# Reviewing a minibinder against a DUF2508 domain-containing protein

The binder covers a helical surface on a DUF2508 domain-containing protein from Clostridia. Methionines, leucines, cysteines and tyrosines run along this surface, interspersed with arginines and acidic residues. The starting design is a 63-residue minibinder that lays two helices, joined by a loop, against it.

Target sequence, possibly a single domain of the protein: MADMMELSVQYRTVGIKCRKRLTELERLLRDDDFSLNEYELKREITMLTAMTRDCIATSNYLKSYFERRQQLESIRRKEAGI

Starting binder: MTKEELEKLFKKFIKDIEKNSKEVTAKIKKEGGMSESDSIQMSLLSAALKLDIESFKEILKEN

Predicted structure:
């Protein structure tokens, strides 16, 4: 298994965990107990949204890169007799 | 997941992202066959994650 695919899975795993925390925080904000630090909660939600998006985007791109490289390597092996 | 558990996850992930960014950059350079478009996209994604990590570190320090 190539290192790029392992990296892709790692980024996706963190993205999913960020999404889980994001969902929990959105629930807390929806329940609207203003004894909570709403400013801090919204800051964390904004950051987790960005982290989730960027981790998933990176994961998807690394997977796409890995798949393209694997196709190219397969063609090279076939033509070179490897 | 609690805030404390998330902080532990991100502390670990911050270290791994910086290592992973170096590994991805090295692999792109070593392979040489990656398109300019792919290289630019990888650089943009890596920069975006680095900014997210720095912003999150600031939030963690403030708390």

Every structure and binding effect described here is a computed prediction, with nothing measured. All swaps are in the binder, and each trial starts from the best design so far.

## Trial 1: D52I

Asp52, in the binder's second helix, lies against target Met47, Ala50 and Met51, close to the like charge of Asp54. The likely effect of D52I is that binding gets much weaker.

The variant cannot be placed on the target reliably, and the swap is dropped. Isoleucine would seem to suit the methionines and relieve repulsion, so the old contacts do not explain the result.

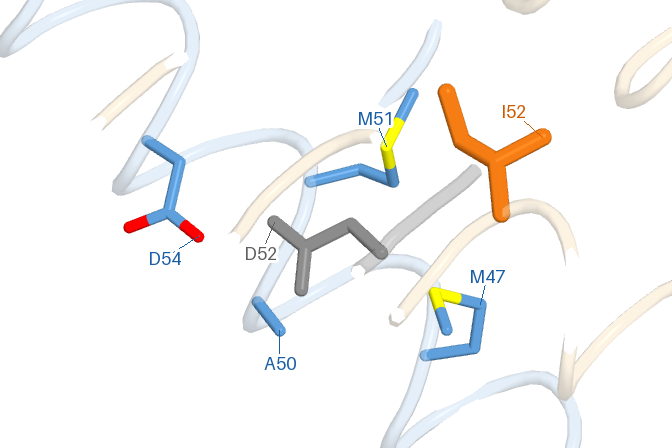
D52I laid onto the earlier pose, with the old side chain gray, the new one orange, and target Met47, Ala50, Met51 and Asp54 blue. Dashes in these pictures mark polar contacts in a single prediction; the text follows the consensus of the predictions, so the two can differ.

## Trial 2: L9I, E31K and E62R

Binder Leu9, in the first helix, touches target Lys17. Glu31 in the loop hydrogen-bonds to target Tyr65 and pairs with Arg69, while Glu62 in the second helix pairs with target Arg43. The predicted affinity of the L9I, E31K and E62R variant comes out far behind the best design so far.

No dependable complex emerges, and none of the swaps is kept. Placing positive charges opposite arginines is a plausible cause, though the trial cannot apportion blame.

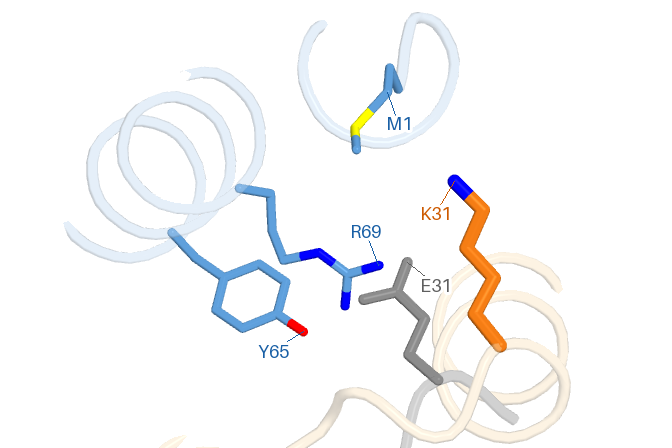
E31K beside target Met1, Tyr65 and Arg69.

## Trial 3: E62Q

E62Q removes the charge that binder Glu62 uses in its salt bridge with target Arg43. Binding is predicted to be preserved.

Gln62 hydrogen-bonds to the same arginine, suggesting that a neutral polar partner is enough here. With no clear gain, Glu62 stays.

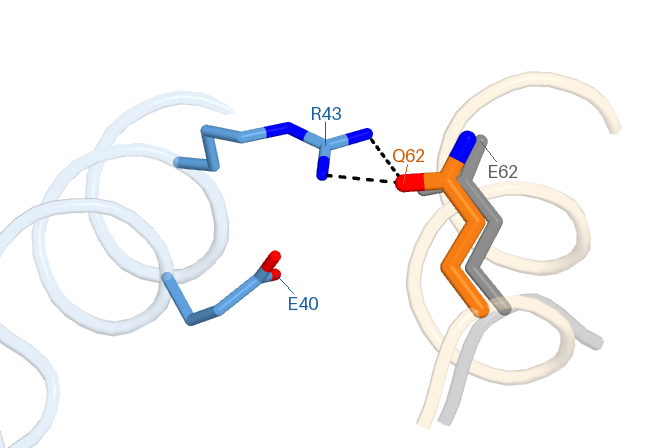
E62Q with target Glu40 and Arg43.

## Trial 4: I59L

Ile59, late in the binder's second helix, rests on target Arg43 and Met47. There is reason to expect that I59L makes binding neither stronger nor weaker.

Leucine keeps target Arg43 and trades Met47 for Glu44, apparently an even exchange between similar side chains. Ile59 is retained.

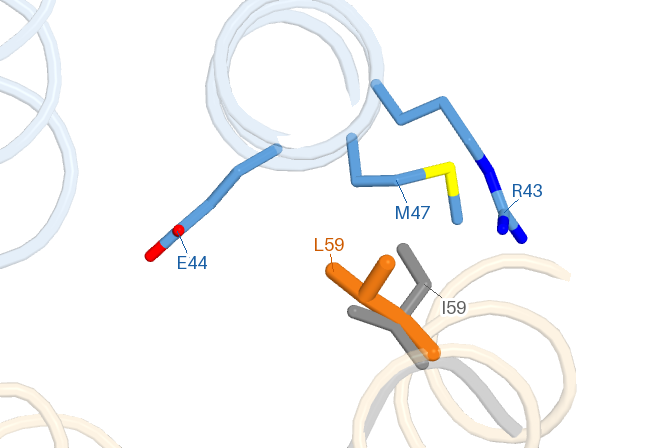
I59L near target Arg43, Glu44 and Met47.

## Trial 5: S21L

Ser21, in the binder's first helix, only grazes target Tyr11. With S21L, the prediction is for tighter binding than in the best design so far.

Leu21 makes similarly little contact, while binder Asp52 now rests against target Asp54. Direct contacts hardly explain the gain, but leucine favors helices more than serine does and may steady the binder. S21L is carried forward.

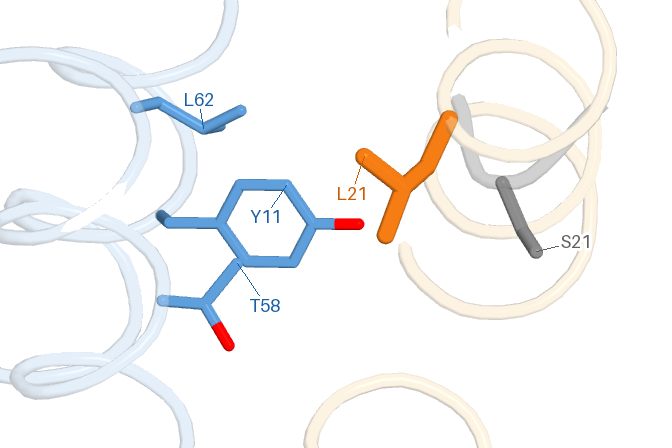
S21L with target Tyr11, Thr58 and Leu62.

## Trial 6: M1Y

The binder's N-terminal Met1 touches target Lys17 and makes a backbone hydrogen bond with Arg21. The expected effect of M1Y is that binding gets weaker.

Tyr1 keeps these interactions and adds a hydrogen bond to target Lys17, so the contacts leave the loss unexplained. Met1 stays.

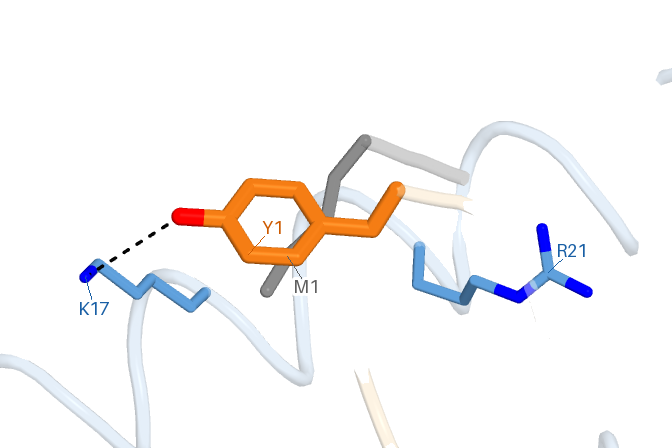
M1Y beside target Lys17 and Arg21.

## Trial 7: D38L, D52Q and F56L

These swaps all fall in the binder's second helix. Asp38 hydrogen-bonds to target Tyr61, touches Tyr65 and pairs with Arg68. Binder Asp52 meets target Ala50, Met51 and Asp54, and binder Phe56 meets target Met47. The computed affinity of the D38L, D52Q and F56L variant falls far behind the best design so far.

Its position on the target is uncertain, and the set is discarded. Losing the polar interactions of Asp38 could be responsible, but so could either other change.

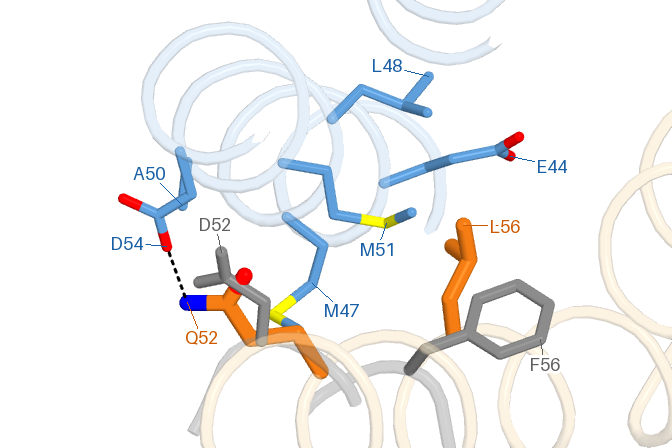
D52Q and F56L among target Glu44, Met47, Leu48, Ala50, Met51 and Asp54.

## Trial 8: F10Y

Phe10, in the binder's first helix, sits against target Cys18 and Met51. Under F10Y, which adds a hydroxyl to the ring, modelled binding is improved.

Tyr10 instead contacts target Glu44 and hydrogen-bonds to it. Binder Leu9 moves from target Lys17 to Arg21, binder Phe13 and Ile17 gain target Cys18 and Val14 respectively, and binder Met1 loses its contacts. The hydroxyl probably helps by giving the carboxylate a donor, though the repacking may also contribute. F10Y is kept.

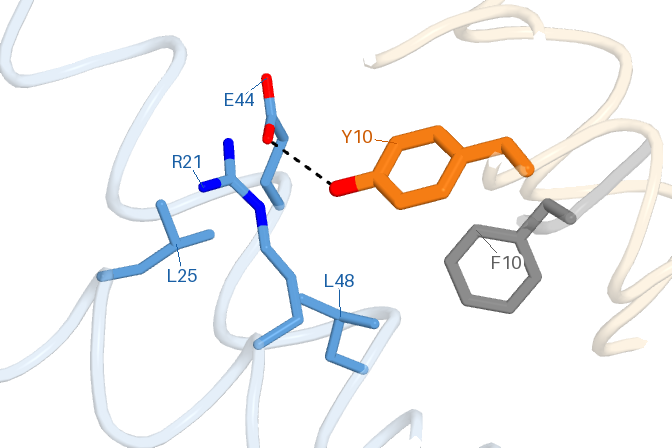
F10Y, with the old binder laid onto the new pose, near target Arg21, Leu25, Glu44 and Leu48.

## Trial 9: N20L

Asn20, in the binder's first helix, lies against target Gln10 and Tyr11. There is reason to expect that N20L makes binding much weaker.

The predicted complex is too uncertain to read new contacts from, and the old ones offer no clear explanation. The swap is not adopted in this trial.

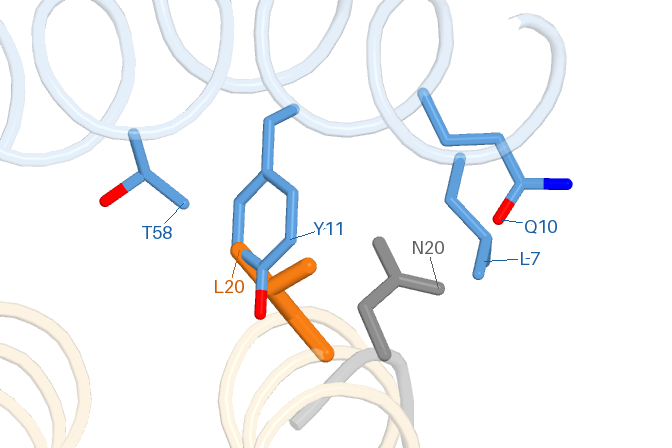
N20L laid onto the earlier pose, with target Leu7, Gln10, Tyr11 and Thr58.

## Trial 10: E31S

Glu31, in the binder's loop, leans on target Arg69 and forms a salt bridge with it. With E31S, the prediction is for far looser binding than in the best design so far.

Ser31 scarcely reaches the arginine, and the binder shifts. Its Tyr10 leaves target Glu44 for Cys18 and Met51, its Leu9 loses target Arg21, and its Val24 gains target Met4. The salt bridge may therefore help position distant parts of the interface. Glu31 stays.

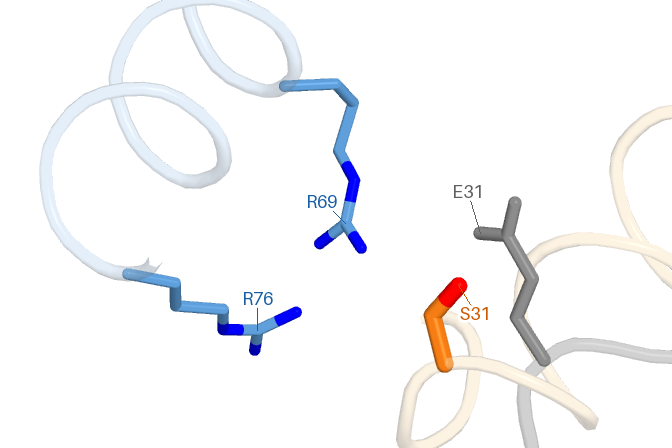
E31S, with the old binder laid onto the new pose, beside target Arg69 and Arg76.

## Trial 11: K27Q

Lys27, late in the binder's first helix, touches target Asp3 and Leu7 and forms a salt bridge with that aspartate. The likely effect of K27Q is that binding gets stronger, according to the prediction.

Gln27 gives up the bridge but keeps both neighbors and adds target Met4. Binder Val24 meanwhile trades target Leu62 for Tyr11. A neutral amide may fit this partly nonpolar patch better than a charged amine. K27Q is carried forward.

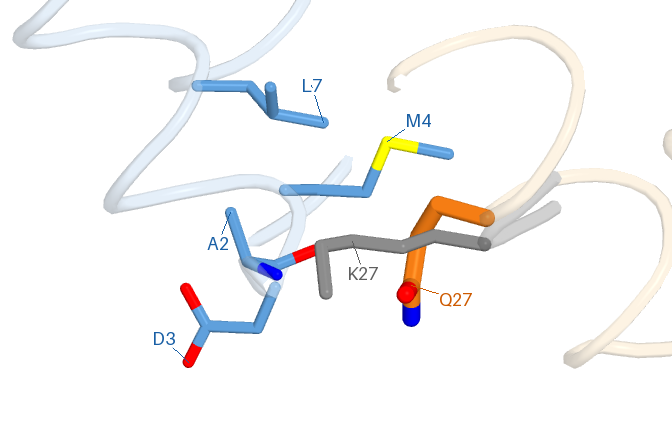
K27Q with target Ala2, Asp3, Met4 and Leu7.

## Trial 12: F56M

Phe56, in the binder's second helix, now covers target Met47, Leu48 and Met51. The predicted affinity of the F56M variant comes out even with the best design so far.

Met56 keeps the methionines but loses the leucine, and binder Ile17 and Ser55 lose target Tyr11 and Met47 respectively. A flexible hydrophobic chain seems able to stand in for the ring. Phe56 is retained.

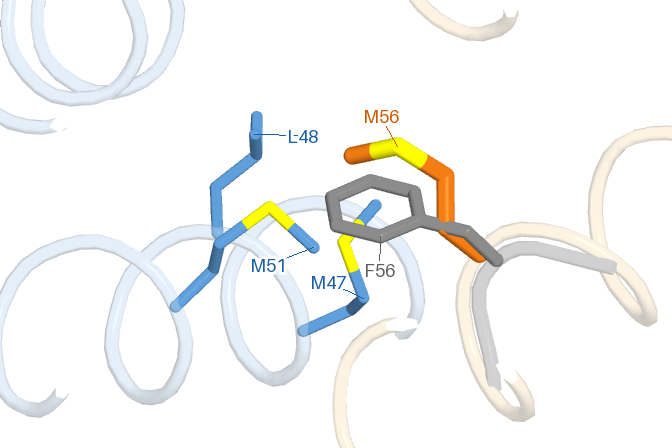
F56M against target Met47, Leu48 and Met51.

## Trial 13: E31F

E31F puts an aromatic ring where the binder's loop glutamate touches and pairs with target Arg69. Binding is predicted to be impaired.

Phe31 still lies against the arginine and makes a backbone hydrogen bond with it, but binder Asp38 and Ile59 lose packing with target Tyr61 and Arg43 respectively. Together with the serine result, this suggests that bulk cannot fully replace the negative charge. Glu31 stays.

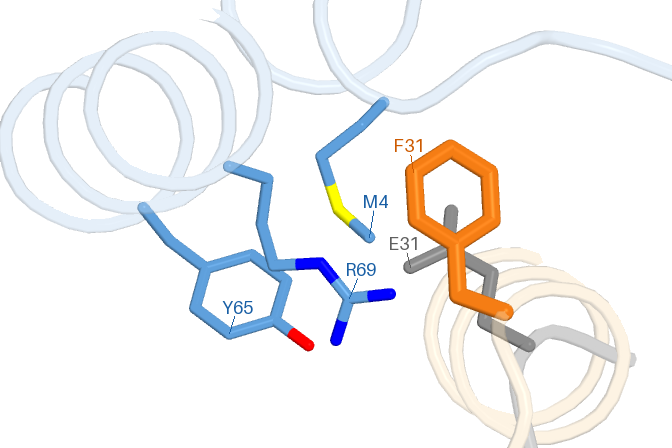
E31F near target Met4, Tyr65 and Arg69.

## Trial 14: L6Q, N20L and M42I

In the binder's first helix, Leu6 only brushes target Arg21 and Glu44, while Asn20 touches target Tyr11 and shares a backbone hydrogen bond with it. In its second helix, Met42 rests on target Tyr61 and Leu62. There is reason to expect that L6Q, N20L and M42I together make binding stronger.

Gln6 hydrogen-bonds to target Arg21 and Glu44, Leu20 keeps its predecessor's contacts and adds target Gln10, and Ile42 retains the same partners. Binder Tyr10 and Phe13 also engage target Arg21, although binder Ile17 and Leu21 lose some interactions.

The new polar network is a plausible source of the gain, but no swap can be credited alone. N20L fared badly by itself on an earlier design, so its effect appears to depend on the surrounding sequence. All three swaps are kept.

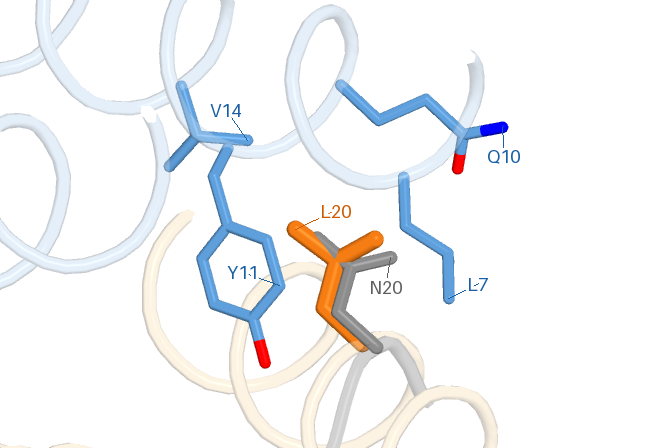
N20L with target Leu7, Gln10, Tyr11 and Val14.

## Trial 15: L9Q

Leu9, in the binder's first helix, lies along target Arg21. With L9Q, predicted binding is probably indistinguishable from that of the best design so far.

Gln9 holds the same contact, while binder Ile17 gains target Met51 and binder Met1 loses target Arg21. The arginine seems to accept either a polar or a nonpolar neighbor here. Leu9 is retained.

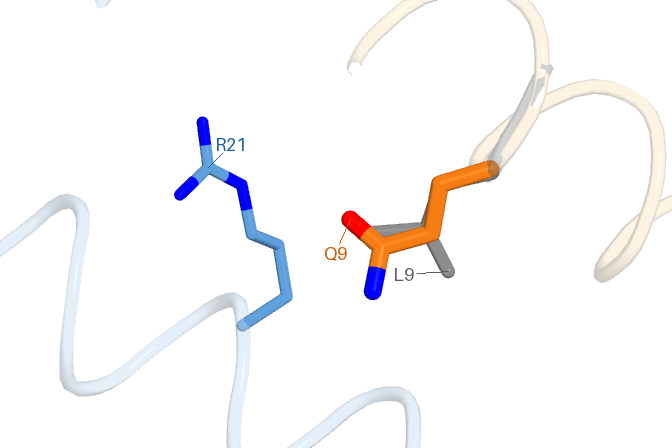
L9Q beside target Arg21.

## Trial 16: Q6K

Binder Gln6 hydrogen-bonds to target Arg21 and Glu44. The expected effect of Q6K is that binding gets neither stronger nor weaker.

Lys6 forms salt bridges with target Glu40 and Glu44 but gives up the bond to Arg21, and these changes may cancel. Gln6 stays.

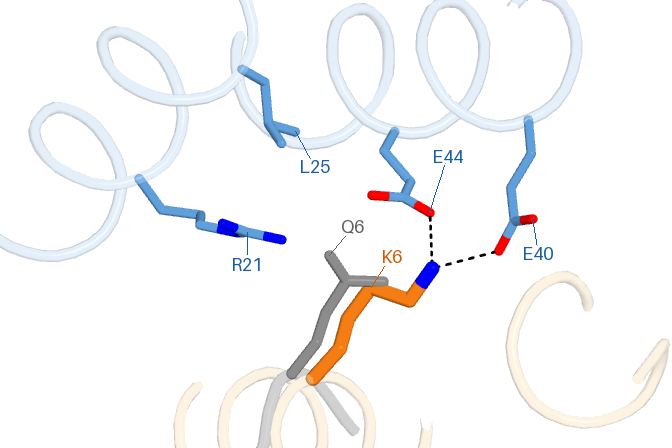
Q6K among target Arg21, Leu25, Glu40 and Glu44.

## The resulting design

The best design overall comes from trial 14 and carries L6Q, F10Y, N20L, S21L, K27Q and M42I. It is predicted to bind far better than the start, with a confidently modelled interface.

Final binder: MTKEEQEKLYKKFIKDIEKLLKEVTAQIKKEGGMSESDSIQISLLSAALKLDIESFKEILKEN

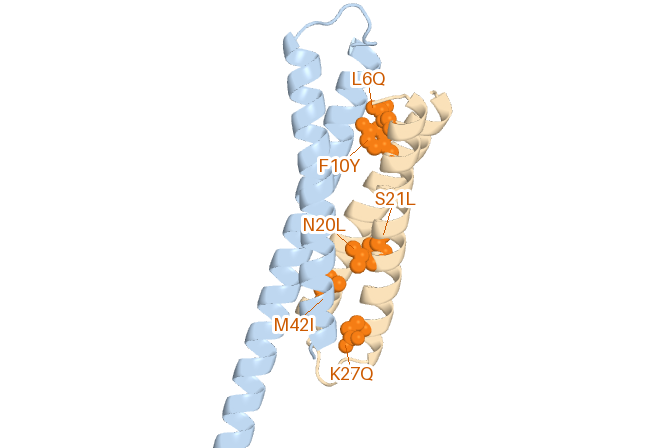
The whole final complex, with the target pale blue, the binder pale orange and side chains that differ from the start as orange spheres.

## What this target wants from a binder

The predictions favor a hydrophobic center. Binder Phe13, Ile17, Leu49 and Phe56 cover the region around target Val14, Cys18, Met51 and Cys55, while binder Val24, Ile42 and Leu45 meet the patch around target Tyr61 and Leu62. Most of these roles rest on modelled contacts alone. Methionine also serves at binder position 56, and leucine is preferred to serine at 21.

Around that center, they favor well-placed polar groups on the binder: tyrosine at 10 and glutamine or lysine at 6 facing target Glu44, glutamine at 27 beside target Met4, and glutamate at 31 opposite target Arg69. Binder positions 9 and 62 tolerate glutamine, and 59 tolerates leucine.

They argue against removing the binder's charge at 31, placing isoleucine at 52 or tyrosine at 1, and reusing the combinations from trials 2 and 7. Leucine at 20 is supported only alongside the other final swaps, so it should not be transferred alone.